Interviewer: The target is a bacterial restriction system protein, the Mrr-like N-terminal domain-containing protein.

Target sequence: MAVQGAASTQGLGSTGLTDQLTPRQMFCAPLLSALLFGGGSAGISDIYVHIRDIVPLSARDWESNPLERRLARWHTSLARAVHDFVNLGVFKEDGHARWGITEKGFAVAREFGLVTHDGVLIDRSLLRKQLYEFAAEFEKMYKVVTRPNPPPPIVVTEG

Starting minibinder sequence: MDRDLIEALADIINEAGPGQLMVYVGDSTEPVTGEELLNIHDSGRITDDTMVRPKIRAASQEKIDDLFDRVEAAMDAVAAR

The two are predicted to dock like this:
Amino acid sequence: MAVQGAASTQGLGSTGLTDQLTPRQMFCAPLLSALLFGGGSAGISDIYVHIRDIVPLSARDWESNPLERRLARWHTSLARAVHDFVNLGVFKEDGHARWGITEKGFAVAREFGLVTHDGVLIDRSLLRKQLYEFAAEFEKMYKVVTRPNPPPPIVVTEG
Amino acid sequence: MDRDLIEALADIINEAGPGQLMVYVGDSTEPVTGEELLNIHDSGRITDDTMVRPKIRAASQEKIDDLFDRVEAAMDAVAAR
Repeated sequence: MAVQGAASTQGLGSTGLTDQLTPRQMFCAPLLSALLFGGGSAGISDIYVHIRDIVPLSARDWESNPLERRLARWHTSLARAVHDFVNLGVFKEDGHARWGITEKGFAVAREFGLVTHDGVLIDRSLLRKQLYEFAAEFEKMYKVVTRPNPPPPIVVTEG
Repeated sequence: MDRDLIEALADIINEAGPGQLMVYVGDSTEPVTGEELLNIHDSGRITDDTMVRPKIRAASQEKIDDLFDRVEAAMDAVAAR
């Protein structure tokens, strides 16, 4: 039985070496938190800094993207997660190279505990500790979408 | 760019049908067909500085996930050499 996405996974064996791309679901909570810490909006550069701070990126994540060699593979995985959030109505465009959280996105963030109903944002240490649990919760959300809205085009390059 | 990757993208475009995997070469605002993508590559017009930009729009999340997975698998295959 292949049970993937379990948040209680303690490591991947005695070697501790995992050379797999980070699944896109792992970026969901870090993406939402990036916008929350930015007051509801964040530029792509600030998002990248936050992602590198929160997500334990693997060697495979840092490999060059063969379609856009100025980017690493994790930039593409992140763009996929952004695309999911735009399609679900969680993110919106908020200017050049900037994403904003929607009212639905704030409700999702509250539901999953990234912000309390009193407006207190999750601590970064707790966010890191619970990444796998968040990934599992966001995967459930994706499975309820049966007809996506057409999102704005998402370009993988930083140009 | 690796021809195996370009061929894989062309196959995905052809199999998905119109309007689902749109691939743009460089600054173009018009997506290319799978045949056009191969012709552009084989004529030497995809250099190291040329961006090949896939965009996905499909009717269901299941299809969107499938197309992303296939594009990512093509990139993985090239990286594995």

Designer: Every structure and binding outcome here comes from computational prediction, and none from measurement.

Interviewer: The first design is Lys55→His, in the binder's second strand, where the lysine has no steady contact with the target. Briefly, what does it do to binding?

Designer: It is predicted to impair it. The variant has no reliable placement on the target, so contacts don't explain the loss. The starting design remains the parent sequence, on which the next substitution is made.

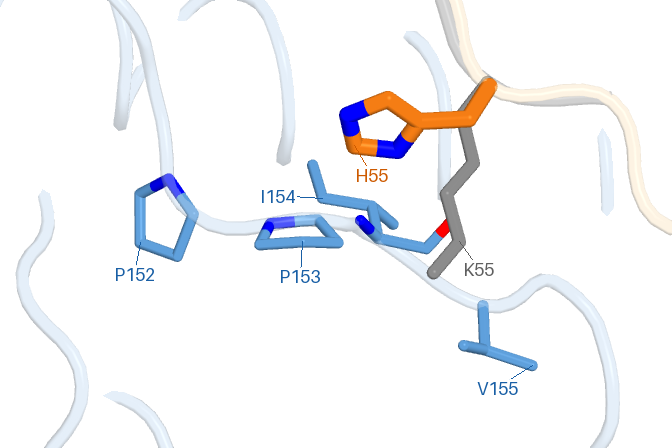
Lys55→His overlaid on the parent's pose, with the old side chain gray, the new one orange, and target Pro152, Pro153, Ile154 and Val155 blue. Here and below, any dashes link polar atoms that lie close in one sampled model; some don't hold up in repeat predictions, and the text doesn't count them.

Interviewer: Leu9, in the binder's first helix, rests against target Leu67. Would Leu9→Trp be a gain or a loss for binding?

Designer: A predicted loss. No dependable bound arrangement emerges. Target Leu67 sits in a loop and is already surrounded by nonpolar binder side chains, so there may be too little room for tryptophan's bulky rings.

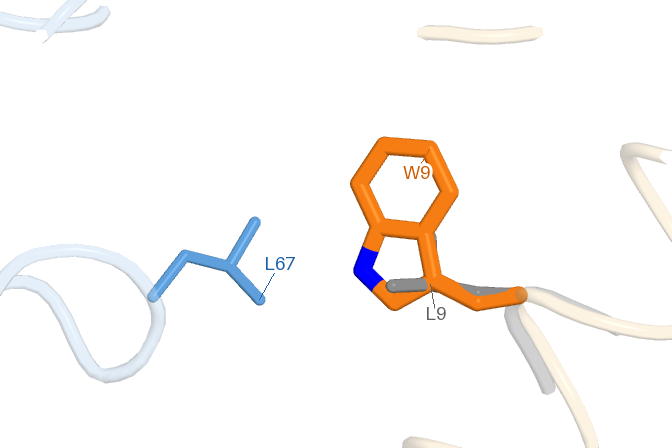
Leu9→Trp overlaid on the parent's pose, beside target Leu67.

Interviewer: Val78, in the binder's third helix, makes no consistent target contact. Would you expect Val78→Phe to loosen the binder's hold?

Designer: Yes, the modelled hold loosens, and the binder's position becomes uncertain. No direct contact accounts for that. The larger ring might disturb the binder's own packing, but that is a guess.

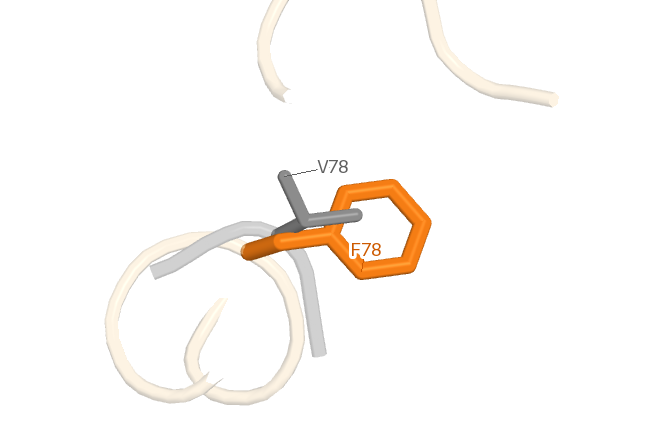
Val78→Phe, with no target residue near enough to be drawn.

Interviewer: Phe68, also in the binder's third helix, lies against Arg80 and His83 on a target helix. Is Phe68→Tyr an improvement over the parent sequence?

Designer: Yes, a large predicted improvement. The ring still lies against target Arg80 and His83, and the residue now also hydrogen-bonds to His83. Elsewhere, binder Gln61 gains a contact with target Thr146. Tyrosine probably suits this spot because it preserves the aromatic packing while offering a hydroxyl to a polar neighbour. This design becomes the parent sequence.

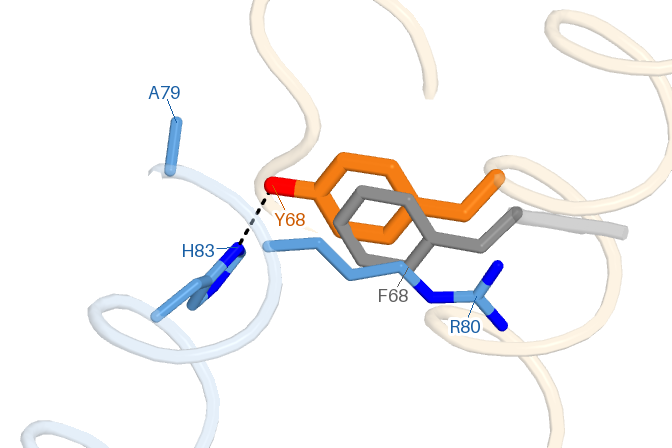
Phe68→Tyr with target Ala79, Arg80 and His83.

Interviewer: Pro54, in the binder's second strand, touches target Leu67. In deciding which designs to keep, should we expect Pro54→Val to bind worse than the parent sequence?

Designer: Yes, far worse in the prediction, with no trustworthy fit to the target. Valine is nonpolar too, so greasiness alone seems insufficient. Proline's ring restricts the backbone and may hold this strand in the shape that meets target Leu67.

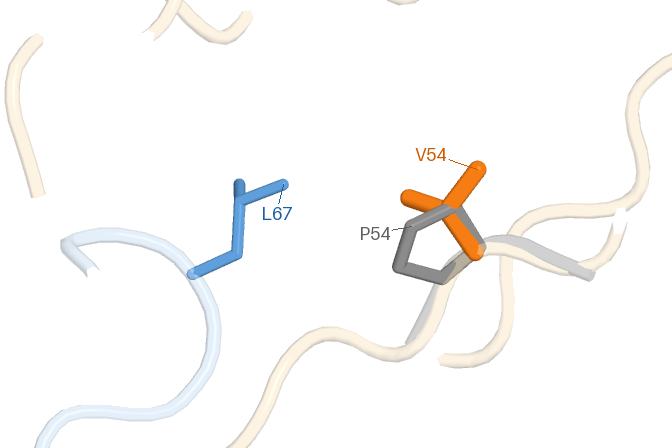
Pro54→Val superimposed on the parent's pose, next to target Leu67.

Interviewer: Leu5, in the binder's first helix, sits against target Pro66 and Leu67. In brief, how does Leu5→Ala affect binding?

Designer: It severely impairs predicted binding, and the complex is no longer well defined. Alanine's methyl group probably cannot reach across the space leucine fills, leaving a gap beside the nonpolar part of the target loop.

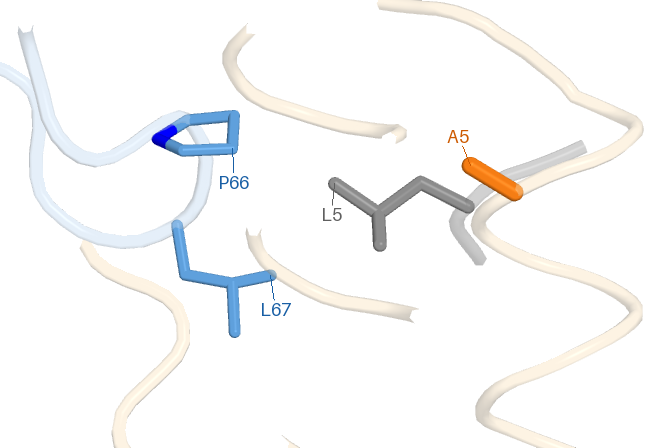
Leu5→Ala laid onto the parent's pose, with target Pro66 and Leu67.

Interviewer: Ile64, in the binder's third helix, leans on target His83. Would Ile64→Thr be a gain or a loss?

Designer: A computed gain, although threonine only grazes target His83 in this design. The contacts don't readily explain it. Possibly a smaller, more polar side chain is easier to accommodate beside the histidine. The parent sequence now carries Phe68→Tyr + Ile64→Thr.

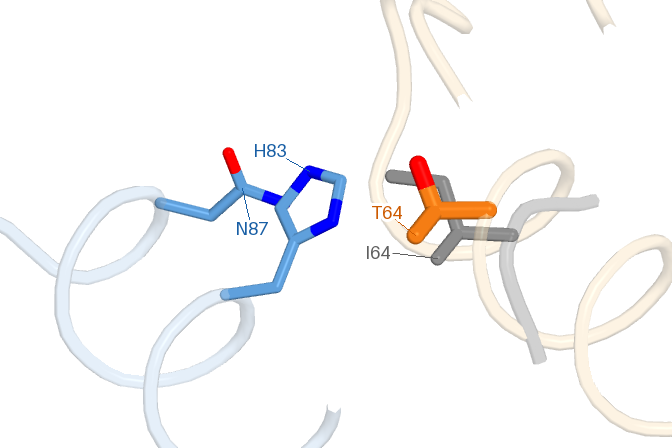
Ile64→Thr with target His83 and Asn87.

Interviewer: Asp65, on the same binder helix, forms salt bridges with target Arg24 and Arg80 and a backbone hydrogen bond with Arg80. It also sits near the like charge of target Asp84. Would you expect Asp65→Ala to loosen the hold?

Designer: Yes, the predicted hold loosens greatly. The backbone hydrogen bond survives, but the salt bridges go, and binder Gln61 loses its hydrogen bonds to target Asp84 and Asn87. Attraction to the arginines apparently outweighs any repulsion from the nearby acid, and it may also steady the preceding turn of the binder's helix.

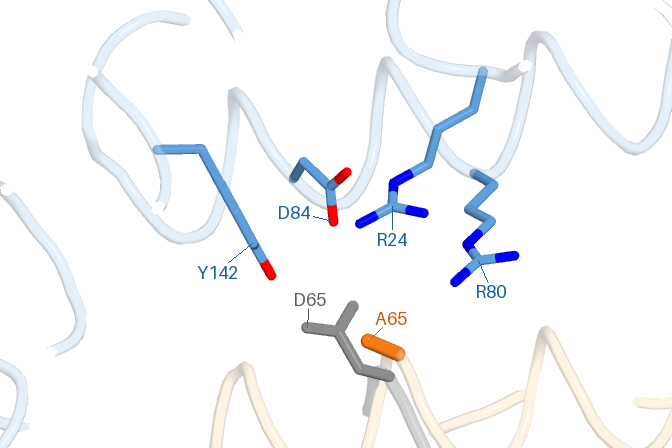
Asp65→Ala with target Arg24, Arg80, Asp84 and Tyr142.

Interviewer: Asp49, in a binder loop, has no lasting contact with the target. Is Asp49→Glu an improvement over the parent sequence?

Designer: No, it is predicted to be a big step backward. The glutamate just brushes target Arg69, and the binder sits differently on the target. That faint contact doesn't explain the loss. Since the charge is the same, the shorter aspartate may matter for the shape of the binder's loop.

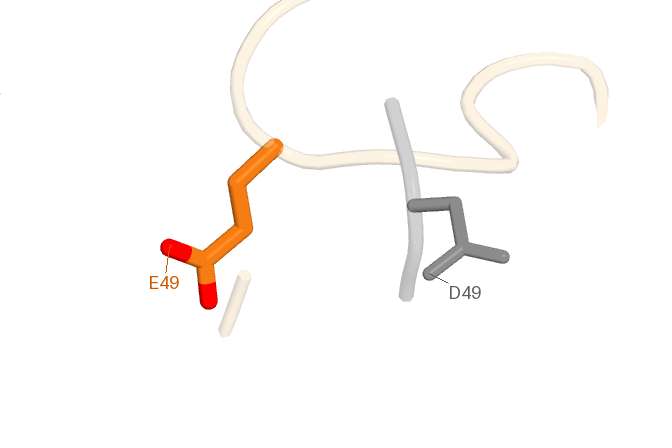
Asp49→Glu, with the parent binder laid onto the new pose and no target residue close enough to be drawn.

Interviewer: Back to binder Leu5, which contacts target Pro66 and Leu67. Should the Leu5→Ile design bind worse than the parent sequence?

Designer: Yes, it is expected to bind far worse, and no convincing binding position appears. Isoleucine matches leucine in size but branches closer to the backbone. Taken with the alanine result, this suggests that the site needs leucine's particular reach and shape.

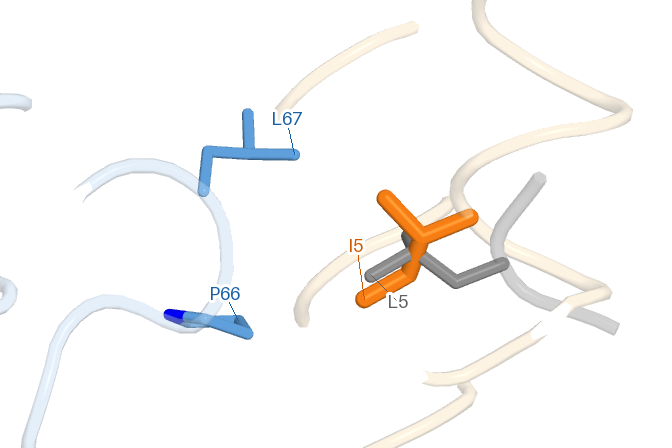
Leu5→Ile with target Pro66 and Leu67.

Interviewer: Asp69, midway along the binder's third helix, makes a salt bridge with target Arg80. Briefly, Asp69→Pro and binding?

Designer: Heavily impaired, by prediction, with no settled placement of the binder. Proline removes the charge and also lacks the backbone amide hydrogen that a helix relies on. Either the missing salt bridge or a distorted helix could be responsible, and this design cannot separate them.

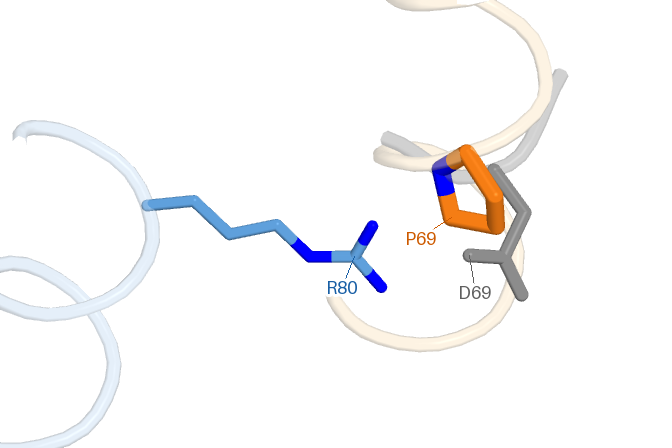
Asp69→Pro overlaid on the parent's pose, with target Arg80.

Interviewer: Met1, in the loop at the very start of the binder, touches target Leu67. Would Met1→Phe be a gain or a loss?

Designer: A large loss in predicted binding. How the two proteins would meet becomes unclear. Methionine's flexible chain can probably mould itself against target Leu67 in a way that a rigid ring cannot.

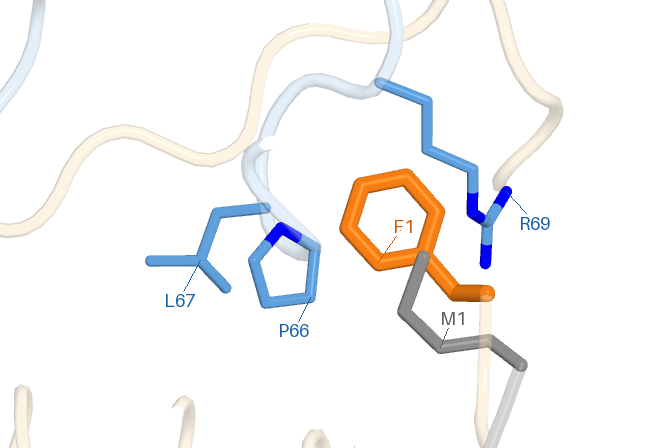
Met1→Phe with target Pro66, Leu67 and Arg69.

Interviewer: Consider binder Pro54 again, against target Leu67. Would you expect Pro54→Leu to loosen the hold?

Designer: Yes, the computed hold is much looser, again without a credible bound structure. Valine and leucine differ in size and branching, yet both fare badly. That strengthens the inference that proline's compact ring or backbone constraint is what counts.

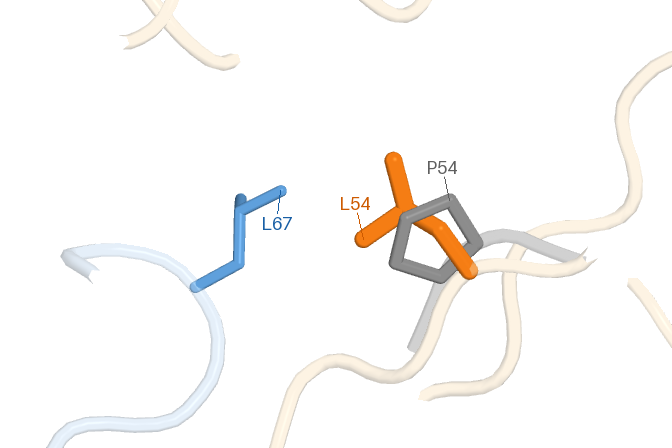
Pro54→Leu superimposed on the parent's pose, beside target Leu67.

Interviewer: Met75, in the binder's third helix, nestles against target Pro66, Leu67 and Arg73. Does Met75→Glu improve on the parent sequence?

Designer: No, the prediction makes it a step backward. Glutamate still touches target Pro66 and Leu67, but trades the Arg73 contact for a salt bridge with target Arg80. Binder Asp69 and Glu72 gain salt bridges with target Arg24, and binder Met51 now meets target Arg70. Meanwhile, binder Asp65 loses its salt bridge and backbone hydrogen bond with target Arg80, and binder Gln61 loses its hydrogen bond to target Asn87. The added charge seems to rearrange a favorable network, and it may be costly to bury beside a nonpolar patch.

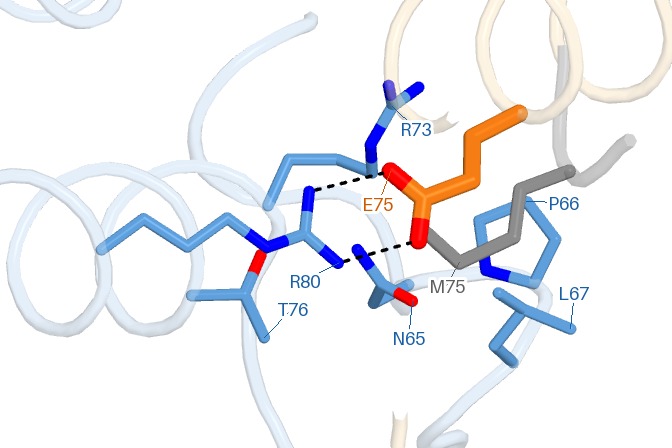
Met75→Glu with target Asn65, Pro66, Leu67, Arg73, Thr76 and Arg80.

Interviewer: Met51, in a binder loop, rests on target Glu68. In short, what does Met51→Ala do to binding?

Designer: It improves predicted binding. Alanine keeps the contact with target Glu68, and the binder shifts its position. Perhaps the shorter side chain lets it settle more comfortably against the target loop. Met51→Ala joins the two earlier substitutions in the parent sequence.

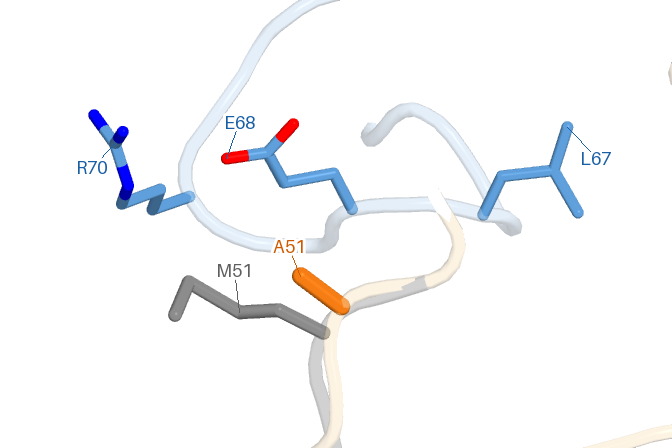
Met51→Ala with target Leu67, Glu68 and Arg70.

Interviewer: Asn39, in the binder's second helix, has no regular partner on the target. Would Asn39→Ala be a gain or a loss?

Designer: Neither one, as predicted binding is about the same. The binder shifts, but alanine makes no steady target contact either, so this side chain probably contributes little. The parent sequence keeps its asparagine.

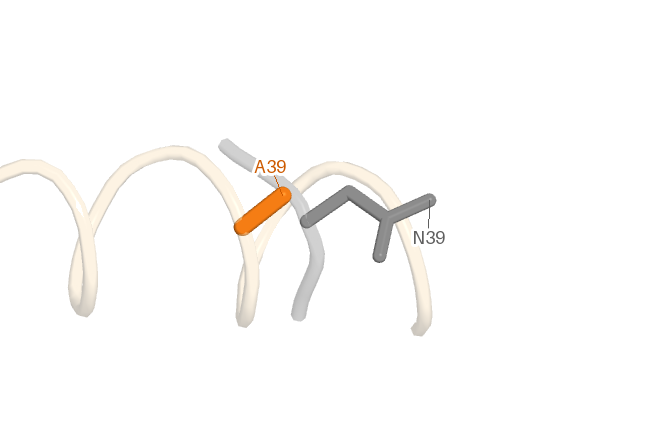
Asn39→Ala, with no target residue close enough to show.

Interviewer: Arg53, in the binder's second strand, lies against target Glu68 and forms a salt bridge with it. Would you expect Arg53→His to loosen the hold?

Designer: Yes, the modelled hold loosens sharply. Histidine still touches target Glu68, but a hydrogen bond replaces the salt bridge. The binder also shifts, its Leu9 losing contact with target Leu67 and its Thr64 with target His83. A shorter, mostly neutral side chain likely cannot stand in for arginine's reach and charge. The substitution is not carried forward.

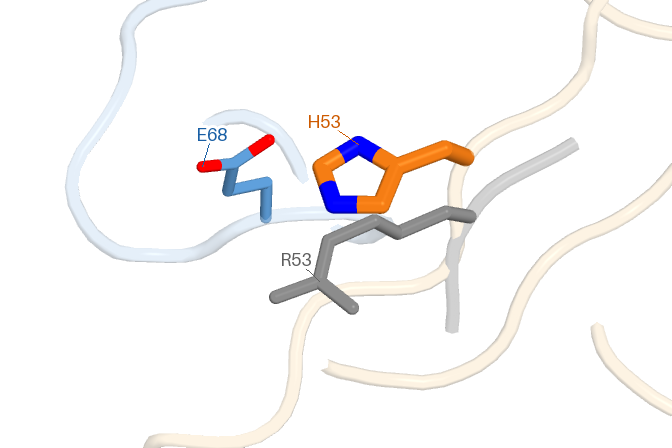
Arg53→His with target Glu68.

Interviewer: Which design comes out best overall?

Designer: The one with Met51→Ala + Ile64→Thr + Phe68→Tyr. It is predicted to bind far better than the starting design, and its interface is modelled with confidence.

Its sequence is: MDRDLIEALADIINEAGPGQLMVYVGDSTEPVTGEELLNIHDSGRITDDTAVRPKIRAASQEKTDDLYDRVEAAMDAVAAR

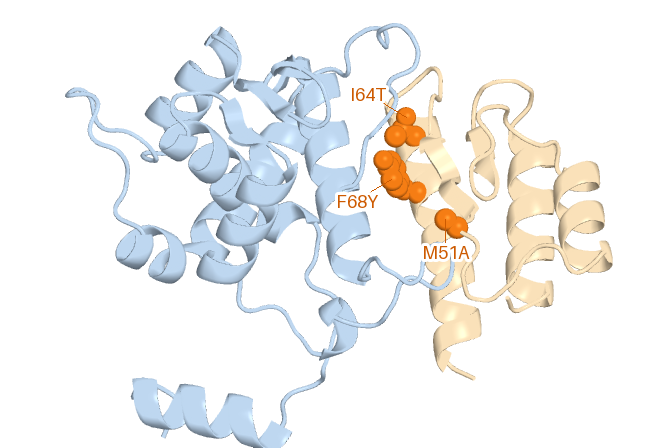
The whole final complex, with the target pale blue, the binder pale orange, and binder side chains Ala51, Thr64 and Tyr68 as orange spheres.

Interviewer: So what does this target want from a binder?

Designer: The predictions favor a close nonpolar fit around the target loop at Pro66 and Leu67, supplied by binder Met1, Leu5, Leu9, Val52, Pro54 and Met75. Binder Val52 also pairs with target Leu67 through a backbone hydrogen bond. Next door, at target Glu68, they favor a small residue at binder position 51 and a long, positive arginine at 53.

Along the binder's third helix, they favor acids facing the target's arginines: binder Asp65 with target Arg24 and Arg80, binder Asp69 and Glu72 with target Arg80, and binder Asp76 with target Arg60 and Arg73. Beside target His83, they favor a hydrogen-bonding tyrosine at binder position 68 and threonine at 64, both of which contact it in the final design. Binder Gln61 adds hydrogen bonds to target Asp84, Asn87 and Tyr142. The roles of binder Val52, Gln61, Glu72 and Asp76 rest on modelled contacts alone.

The predictions argue against resizing or reshaping the side chains around target Leu67, putting an acid at binder position 75, removing the charge at 53 or 65, or placing proline in the middle of the third helix. They also call for care at binder Asp49, Lys55 and Val78, where substitutions weaken predicted binding even though the original residues make no steady contact with the target.